The binder covers a largely polar patch of β-strands and adjoining loops on a phytase-like domain-containing protein from Didymosphaeriaceae. Serines, threonines and amide side chains make up much of this surface, alongside a few charged groups and a phenylalanine. All structures and binding outcomes described here come from computation rather than measurement.

The target sequence is: MRTSHLHTIQSPSPIFNMYTFITLTALFAASLAAPAKHARQTLPTLNFAVSNDASGANVGSSILADGNAVTFLHDFAGTALDRNGRIIATSIQSTSNGAGIFCIIRDGEGKQVGLLNEQKTFADLDGQESAVETDVSDFTLLCEA

The starting binder, an 87-residue miniprotein, is: MEKRVKLNESFQEKISKVKSLKFPRVKYSEQPNYLLAYFYDPEGKVLGRLMILLLSDGSANVNMVAVKGNEEELKKVFEEVIKALEA

This is the structural model for those sequences.
């Protein structure tokens, strides 16, 4: 476990917030870059698709499970879901198994409207049992492992 | 509509059985780990969408989304798909 970089450690590191695991740091000095680098490379990715099931549009994307939120506008601008600069959709679906990944979908006001995990691979974006076109441009997807 | 199904054959064999049901006016998109299907009326309007996704434990997650007004017809399709997957 990495302690918070907010403690009083020496450093101007290249990342000004980074700080110490004292005894482990001394022994790890030669190898610290490699473990952090490899740990970063092992974060899983969820493959997913967003659909407008009223129009039949279905567009795939992926997201790294690193806890950073991505807007639907960012991911789907210029795709078949883009209607005059707005993303119009009805649902989101995992297209990979999602093992070890938990995702939350939030609307533009930050309210949770759905989730995806290994067991729950589909979420309505429109709040309805049947497909209703919805402007999801400001919705976000956030996944973490 | 959604259901998780344990598979007693390979995913490919089960997907072949689903496609052999010969639903009218269906367009399939297939990958090694999923089958996506859109269903259309005779005029080309979308009736609904089926997804069968292979999970890490070897089961499949099946969901059907019906466009408003088509729920009863697509429920019958969903039940036939589940039956084929469980057979």
């Amino acid at each position: 476990m990495r302690t918070s970089h907010l403690h009083t450690i020496q450093s101007p590191s290249p990342i000004f917030n980074m700080y110490t695991f004292i005894t482990l740091t001394a022994l790890f000095a030669a190898s610290l870059a490699a473990p952090a680098k490899h740990a970063r490379q092992t974060l899983p990715t969820l493959n997913f698709a967003v659909s407008n099931d009223a129009s039949g549009a279905n567009v795939g994307s992926s997201i790294l499970a690193d806890g950073n939120a991505v807007t639907f506008l960012h991911d789907f601008a210029g795709t078949a879901l883009d209607r005059n600069g707005r993303i119009i959709a009805t649902s989101i679906q995992s297209t990979s198994n999602g093992a070890g990944i938990f995702c939350i979908i939030r609307d533009g006001e930050g309210k949770q409207v759905g989730l995806l995990n290994e067991q729950k691979t589909f979420a309505d974006l429109d709040g309805q049992e049947s497909a209703v076109e919805t402007d999801v441009s400001d919705f976000t997807l956030l996944c973490e492992a | 509509m959604e259901k998780r199904v344990k598979l007693n054959e390979s995913f490919q064999e089960k997907i072949s059985k689903v496609k052999s049901l010969k639903f009218p006016r269906v367009k399939y998109s297939e990958q090694p780990n999923y089958l996506l299907a859109y269903f259309y009326d005779p005029e080309g309007k979308v009736l609904g969408r089926l997804m069968i996704l292979l999970l890490s434990d070897g089961s499949a997650n099946v969901n059907m989304v019906a466009v408003k007004g088509n729920e009863e017809e697509l429920k019958k399709v969903f039940e036939e798909v589940i039956k084929a997957l469980e057979a």

The binder lays its own strands against this patch. Each variant is compared with the baseline, the best design up to that point.

Incorporating p.Arg49Tyr/p.Leu53Val is predicted to reduce affinity sharply. In the binder's fourth strand, Arg49 forms a salt bridge with target Asp53 and hydrogen bonds to target Ser91 and Gln93, while Leu53 rests on target Ser94, Thr95, Ser96 and Thr121. The variant has no reliable docked arrangement. Losing the charge and shrinking the leucine could each contribute.

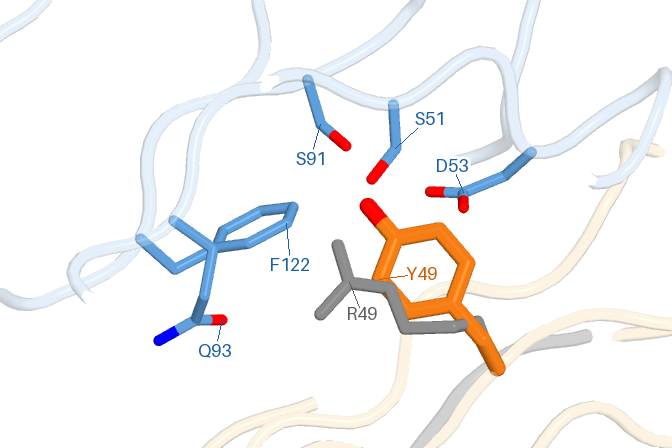
The p.Arg49Tyr swap, overlaid on the baseline pose near target Asp53, Ser91 and Gln93, with the old side chain gray, the new one orange and target residues blue. These views use one predicted model apiece and draw its polar contacts as dashes; the description keeps to bonds found in a majority of the models.

The predicted effect of p.Val65Phe is much weaker binding. Val65, in the binder's fifth strand, lies against target Phe122. The new ring touches both Phe122 and target Asp53, but binder Asn63 loses its hydrogen bond to target Gln93. An aromatic pair may look attractive, yet the space probably suits a smaller group.

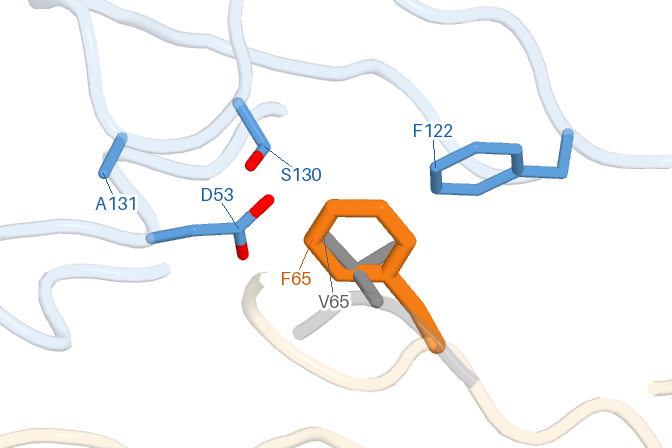
The p.Val65Phe swap with target Asp53 and Phe122.

The binder with p.Arg49Lys is predicted to outbind the baseline. Lysine preserves the salt bridge to target Asp53 and the hydrogen bonds to target Ser91 and Gln93, and adds one to target Ser51, although binder Asn63 again loses its bond to Gln93. A compact ammonium group may fit this cluster of oxygen atoms better than arginine's broad guanidinium. Lys49 is carried forward.

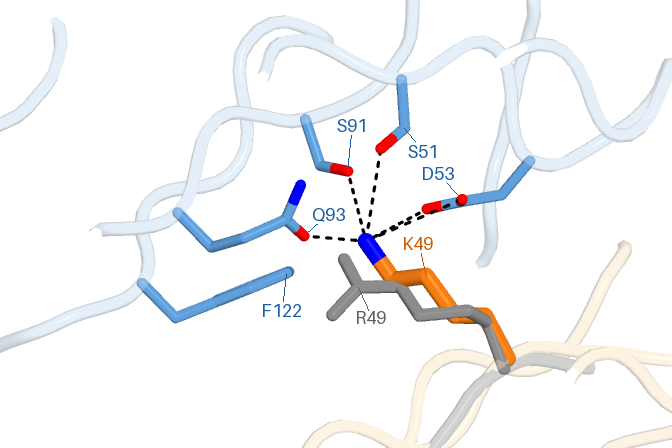
The p.Arg49Lys swap among target Ser51, Asp53, Ser91 and Gln93.

The model suggests that p.Tyr38Phe leaves affinity lower than before. Tyr38, in the binder's third strand, hydrogen bonds to target Asp53 and lies against it and target Gly56. Phenylalanine touches target Gly56 and Asn58 but has no hydroxyl to offer the carboxylate, a plausible cause of the decline. Binder Asn61 also loses its bond to the backbone of target Gln119.

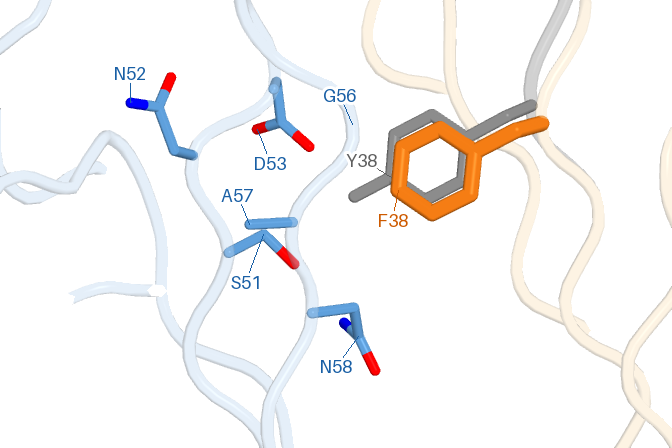
The p.Tyr38Phe swap with target Asp53, Gly56 and Asn58.

In the calculations, p.Asn61Leu is predicted to weaken binding greatly. The amide of Asn61, in the binder's fifth strand, hydrogen bonds to target Thr121 and the Gln119 backbone. Leucine is similar in size and still touches Thr121, but can form neither bond, so it probably covers polar groups without satisfying them.

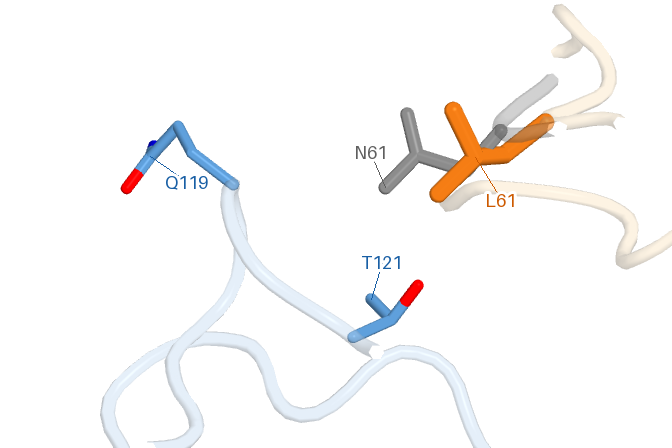
The p.Asn61Leu swap with target Gln119 and Thr121.

Incorporating p.Leu36Ile is expected to leave affinity about the same. Leucine in the binder's third strand sits against target Asn58, which isoleucine only grazes. That contact seems to matter little, and the baseline keeps Leu36.

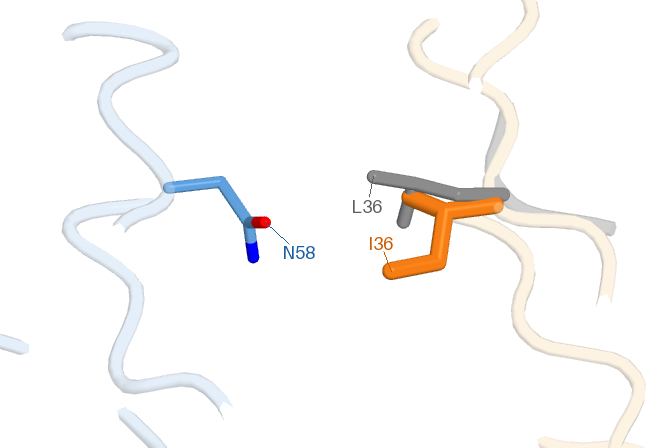
The p.Leu36Ile swap beside target Asn58.

The expected effect of p.Arg4Asn is far weaker binding. Arg4, in the binder's first strand, only brushes target Gln119, and the shorter asparagine makes no lasting contact with the target. Binder Asn61 also loses its bond to the Gln119 backbone, suggesting that the arginine supports this region more than its light contact implies.

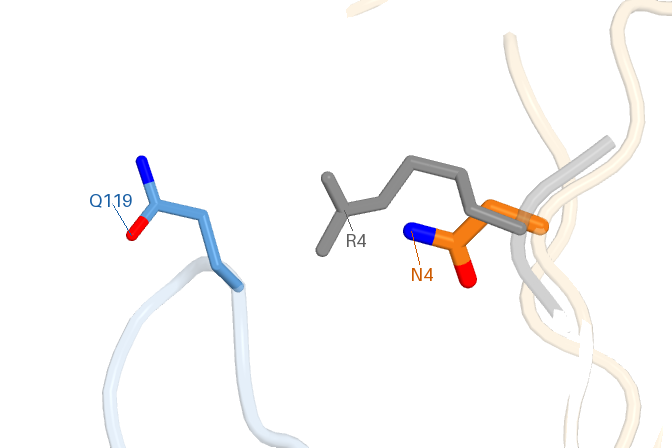
The p.Arg4Asn swap near target Gln119.

The binder with p.Glu71Gln is predicted to fall far short of the baseline. From the binder's second helix, Glu71 hydrogen bonds to target Ser130, which glutamine scarcely reaches. Binder Tyr38 also stops packing against target Asp53, and binder Asn61 loses its bond to the target Gln119 backbone. A carboxylate accepts hydrogen bonds more strongly than an amide and may help steady the arrangement.

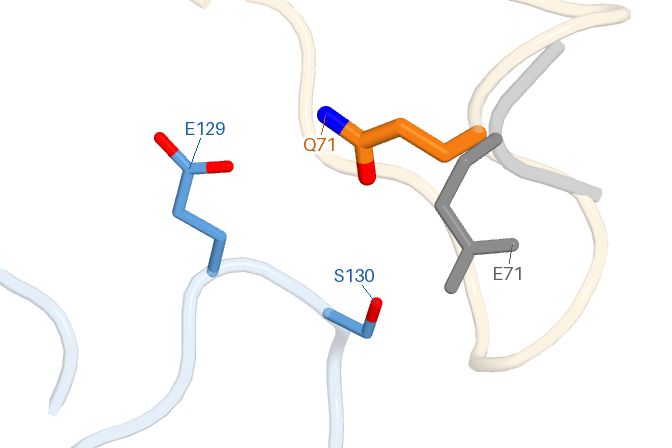
The p.Glu71Gln swap near target Glu129 and Ser130.

The model suggests that p.Leu53Phe leaves affinity higher than before. The ring meets the same target residues as the leucine: Ser94, Thr95, Ser96 and Thr121. It may cover them more fully, enough to offset the lost contacts of binder Met51 with target Thr95 and binder Ser56 with target Asn97. Phe53 joins Lys49 in the baseline.

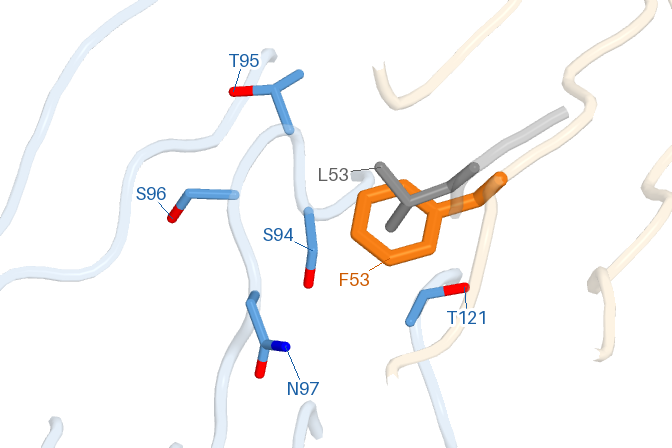
The p.Leu53Phe swap against target Ser94, Thr95, Ser96 and Thr121.

The pair p.Tyr34His/p.Leu55Met is computed to weaken binding greatly. In the binder's third strand, histidine rests on target Thr95 as the tyrosine does. In its fourth, Leu55 only skims target Glu118, Gln119 and Thr121, whereas methionine settles against the last two. These contacts do not explain the loss, and neither swap can be singled out.

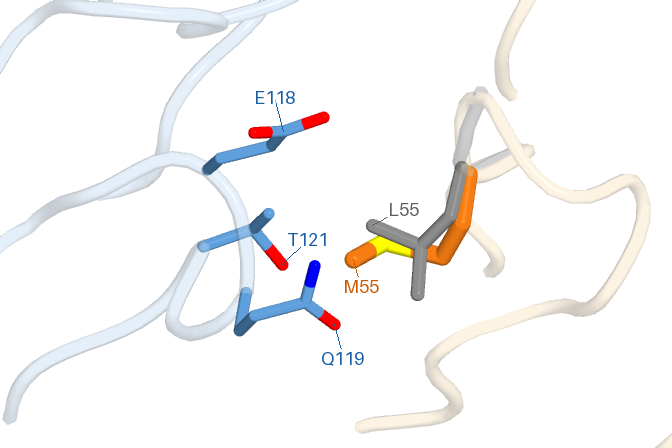
The p.Leu55Met swap with target Glu118, Gln119 and Thr121.

Incorporating p.Glu71Asn is predicted to reduce affinity steeply. In this baseline, binder Glu71 makes only glancing contact with target Ser130, and asparagine makes no persistent contact at all. Since both neutral amides fare badly, the charge may matter beyond any single hydrogen bond.

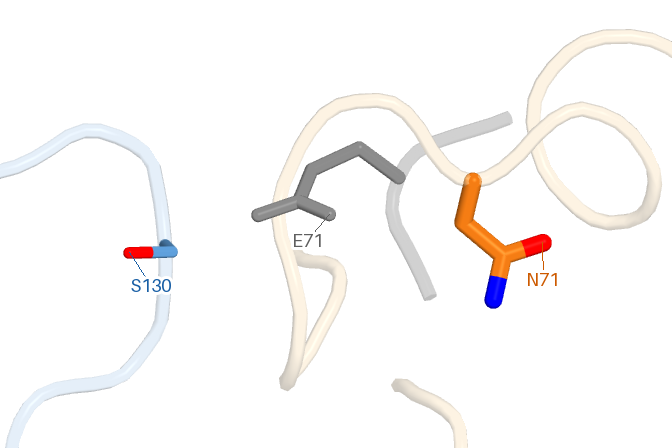
The p.Glu71Asn swap near target Ser130.

The predicted effect of p.Tyr34Phe/p.Leu55Ile is much weaker binding. The baseline has Tyr34 on target Thr95 and Leu55 lightly touching target Glu118, Gln119 and Thr121. Both swaps are chemically modest, removing a hydroxyl and moving a branch point, yet no dependable complex emerges from which to read new contacts.

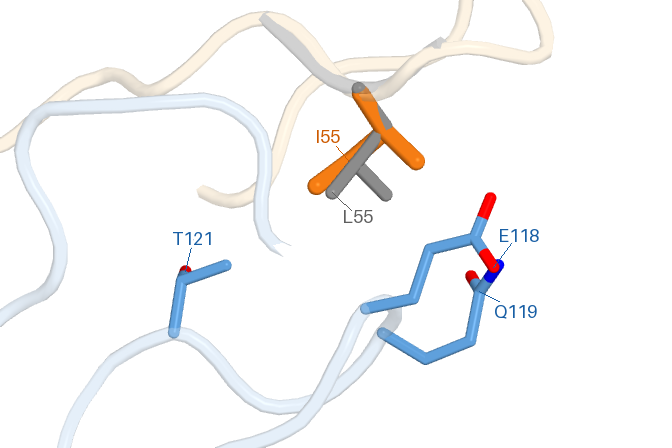
The p.Leu55Ile swap, overlaid on the baseline pose near target Glu118, Gln119 and Thr121.

The binder with p.Tyr34Phe alone is predicted to underperform the baseline by a wide margin. The ring still lies on target Thr95, so the contacts leave the hydroxyl's value unexplained. This swap is costly enough that the preceding result says little about Ile55.

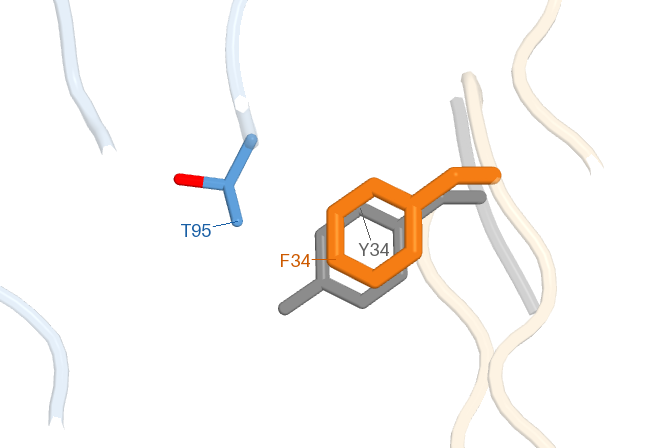
The p.Tyr34Phe swap beside target Thr95.

The model suggests that p.Tyr38Phe/p.Lys49Glu leaves affinity far lower than before. Binder Tyr38 and Lys49 both engage target Asp53, through a hydrogen bond and a salt bridge, and the variant finds no credible docking position. The tyrosine swap is already unfavorable alone, and glutamate probably adds repulsion between two carboxylates.

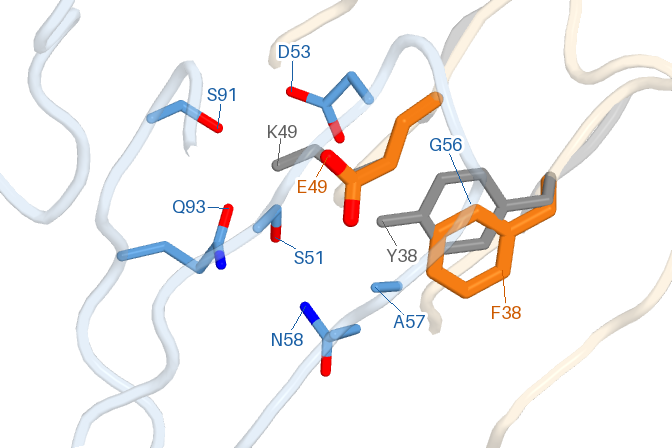
The p.Tyr38Phe/p.Lys49Glu swaps, overlaid on the baseline pose near target Ser51, Asp53, Gly56, Ser91 and Gln93.

In the calculations, p.Tyr34Val is predicted to weaken binding severely. Valine hardly reaches target Thr95, and neighboring binder Asn33 loses its hydrogen bond to that residue's backbone. Binder Val67 gains a contact with target Ala54, apparently to little avail. Taken with the phenylalanine result, this suggests that the position needs both tyrosine's ring and its hydroxyl.

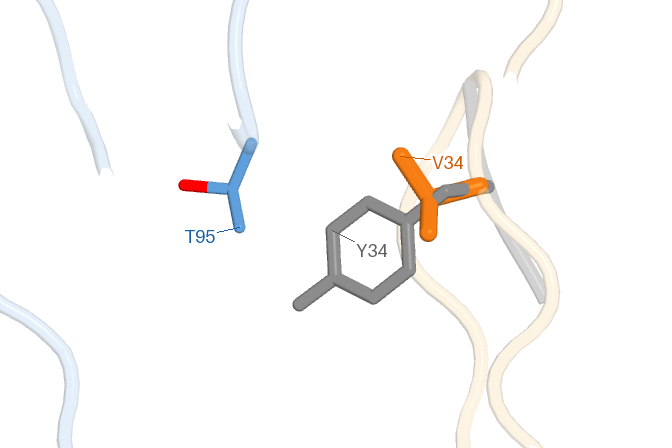
The p.Tyr34Val swap beside target Thr95.

Incorporating p.Val46Ala/p.Met51Phe is predicted to boost affinity. Alanine in a binder loop keeps the valine's contact with target Ala54, and phenylalanine in the fourth strand keeps the methionine's contact with target Gln93. Binder Val67 now touches Ala54 too. A smaller loop residue may allow a closer approach, or the ring may cover the glutamine better, but the two effects cannot be separated. Both swaps enter the baseline.

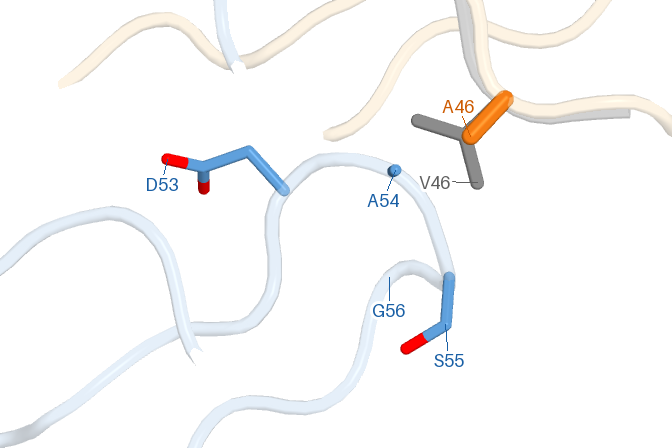
The p.Val46Ala swap beside target Ala54 and its neighbors Asp53, Ser55 and Gly56.

The expected effect of p.Ala46Lys/p.Leu55His is far weaker binding. The swaps put a long, charged side chain where the binder meets target Ala54, and a polar ring where it skirts target Glu118, Gln119 and Thr121. No convincing bound structure results. Crowding at Ala54 is one possibility, but either swap could be responsible.

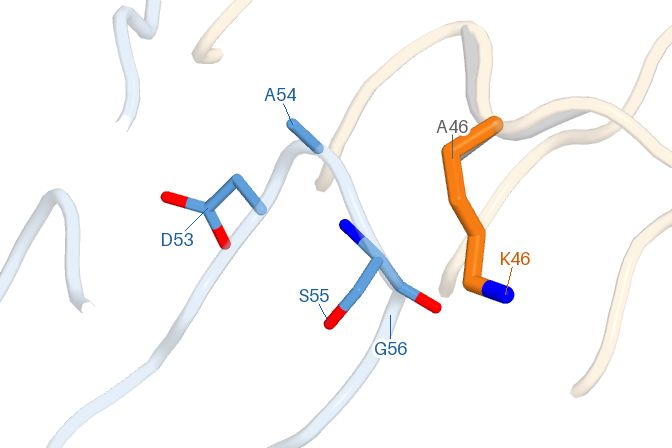
The p.Ala46Lys swap, overlaid on the baseline pose near target Asp53, Ala54, Ser55 and Gly56.

The best design overall carries p.Val46Ala/p.Arg49Lys/p.Met51Phe/p.Leu53Phe. It is predicted to bind far better than the starting binder, with a confidently modelled interface.

Its sequence is: MEKRVKLNESFQEKISKVKSLKFPRVKYSEQPNYLLAYFYDPEGKALGKLFIFLLSDGSANVNMVAVKGNEEELKKVFEEVIKALEA

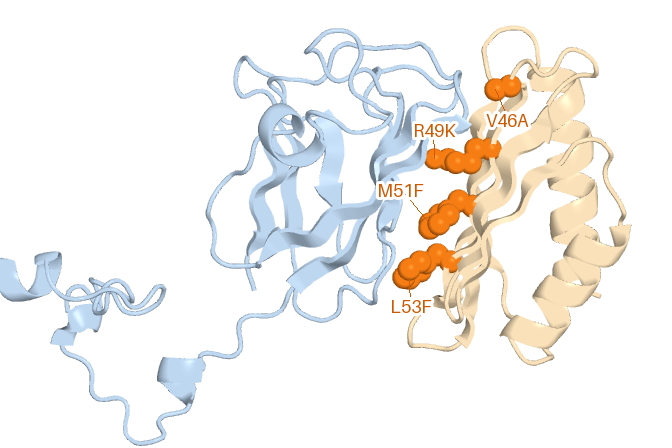
The final complex, with the target pale blue, the binder pale orange and the side chains that differ from the start as orange spheres.

The predictions favor a binder that satisfies this target's polar groups and covers the neighboring surface with rings. Around target Asp53, they favor lysine at binder position 49, which also bonds to target Ser51, Ser91 and Gln93, and the tyrosine hydroxyl at position 38. Over target Gln93 to Ser96, they favor Phe53 and Tyr34 on the binder, with Asn33 bonding to the target backbone. Binder Phe51, over target Gln93, and Ala46, beside target Ala54, are supported only as a pair.

Elsewhere, the preferred binder has the amide of Asn61 facing target Gln119 and Thr121, the long Arg4 reaching target Gln119, the acidic Glu71 at target Ser130, and the compact Val65 against target Phe122. Position 36 accepts leucine or isoleucine, while Leu55 is never changed alone and its needs remain uncertain. The predictions argue against removing the positive charge at 49, stripping the hydroxyl from tyrosine 34 or 38, making 61 hydrophobic, shortening 4 to asparagine, neutralizing 71 or placing a bulky ring at 65.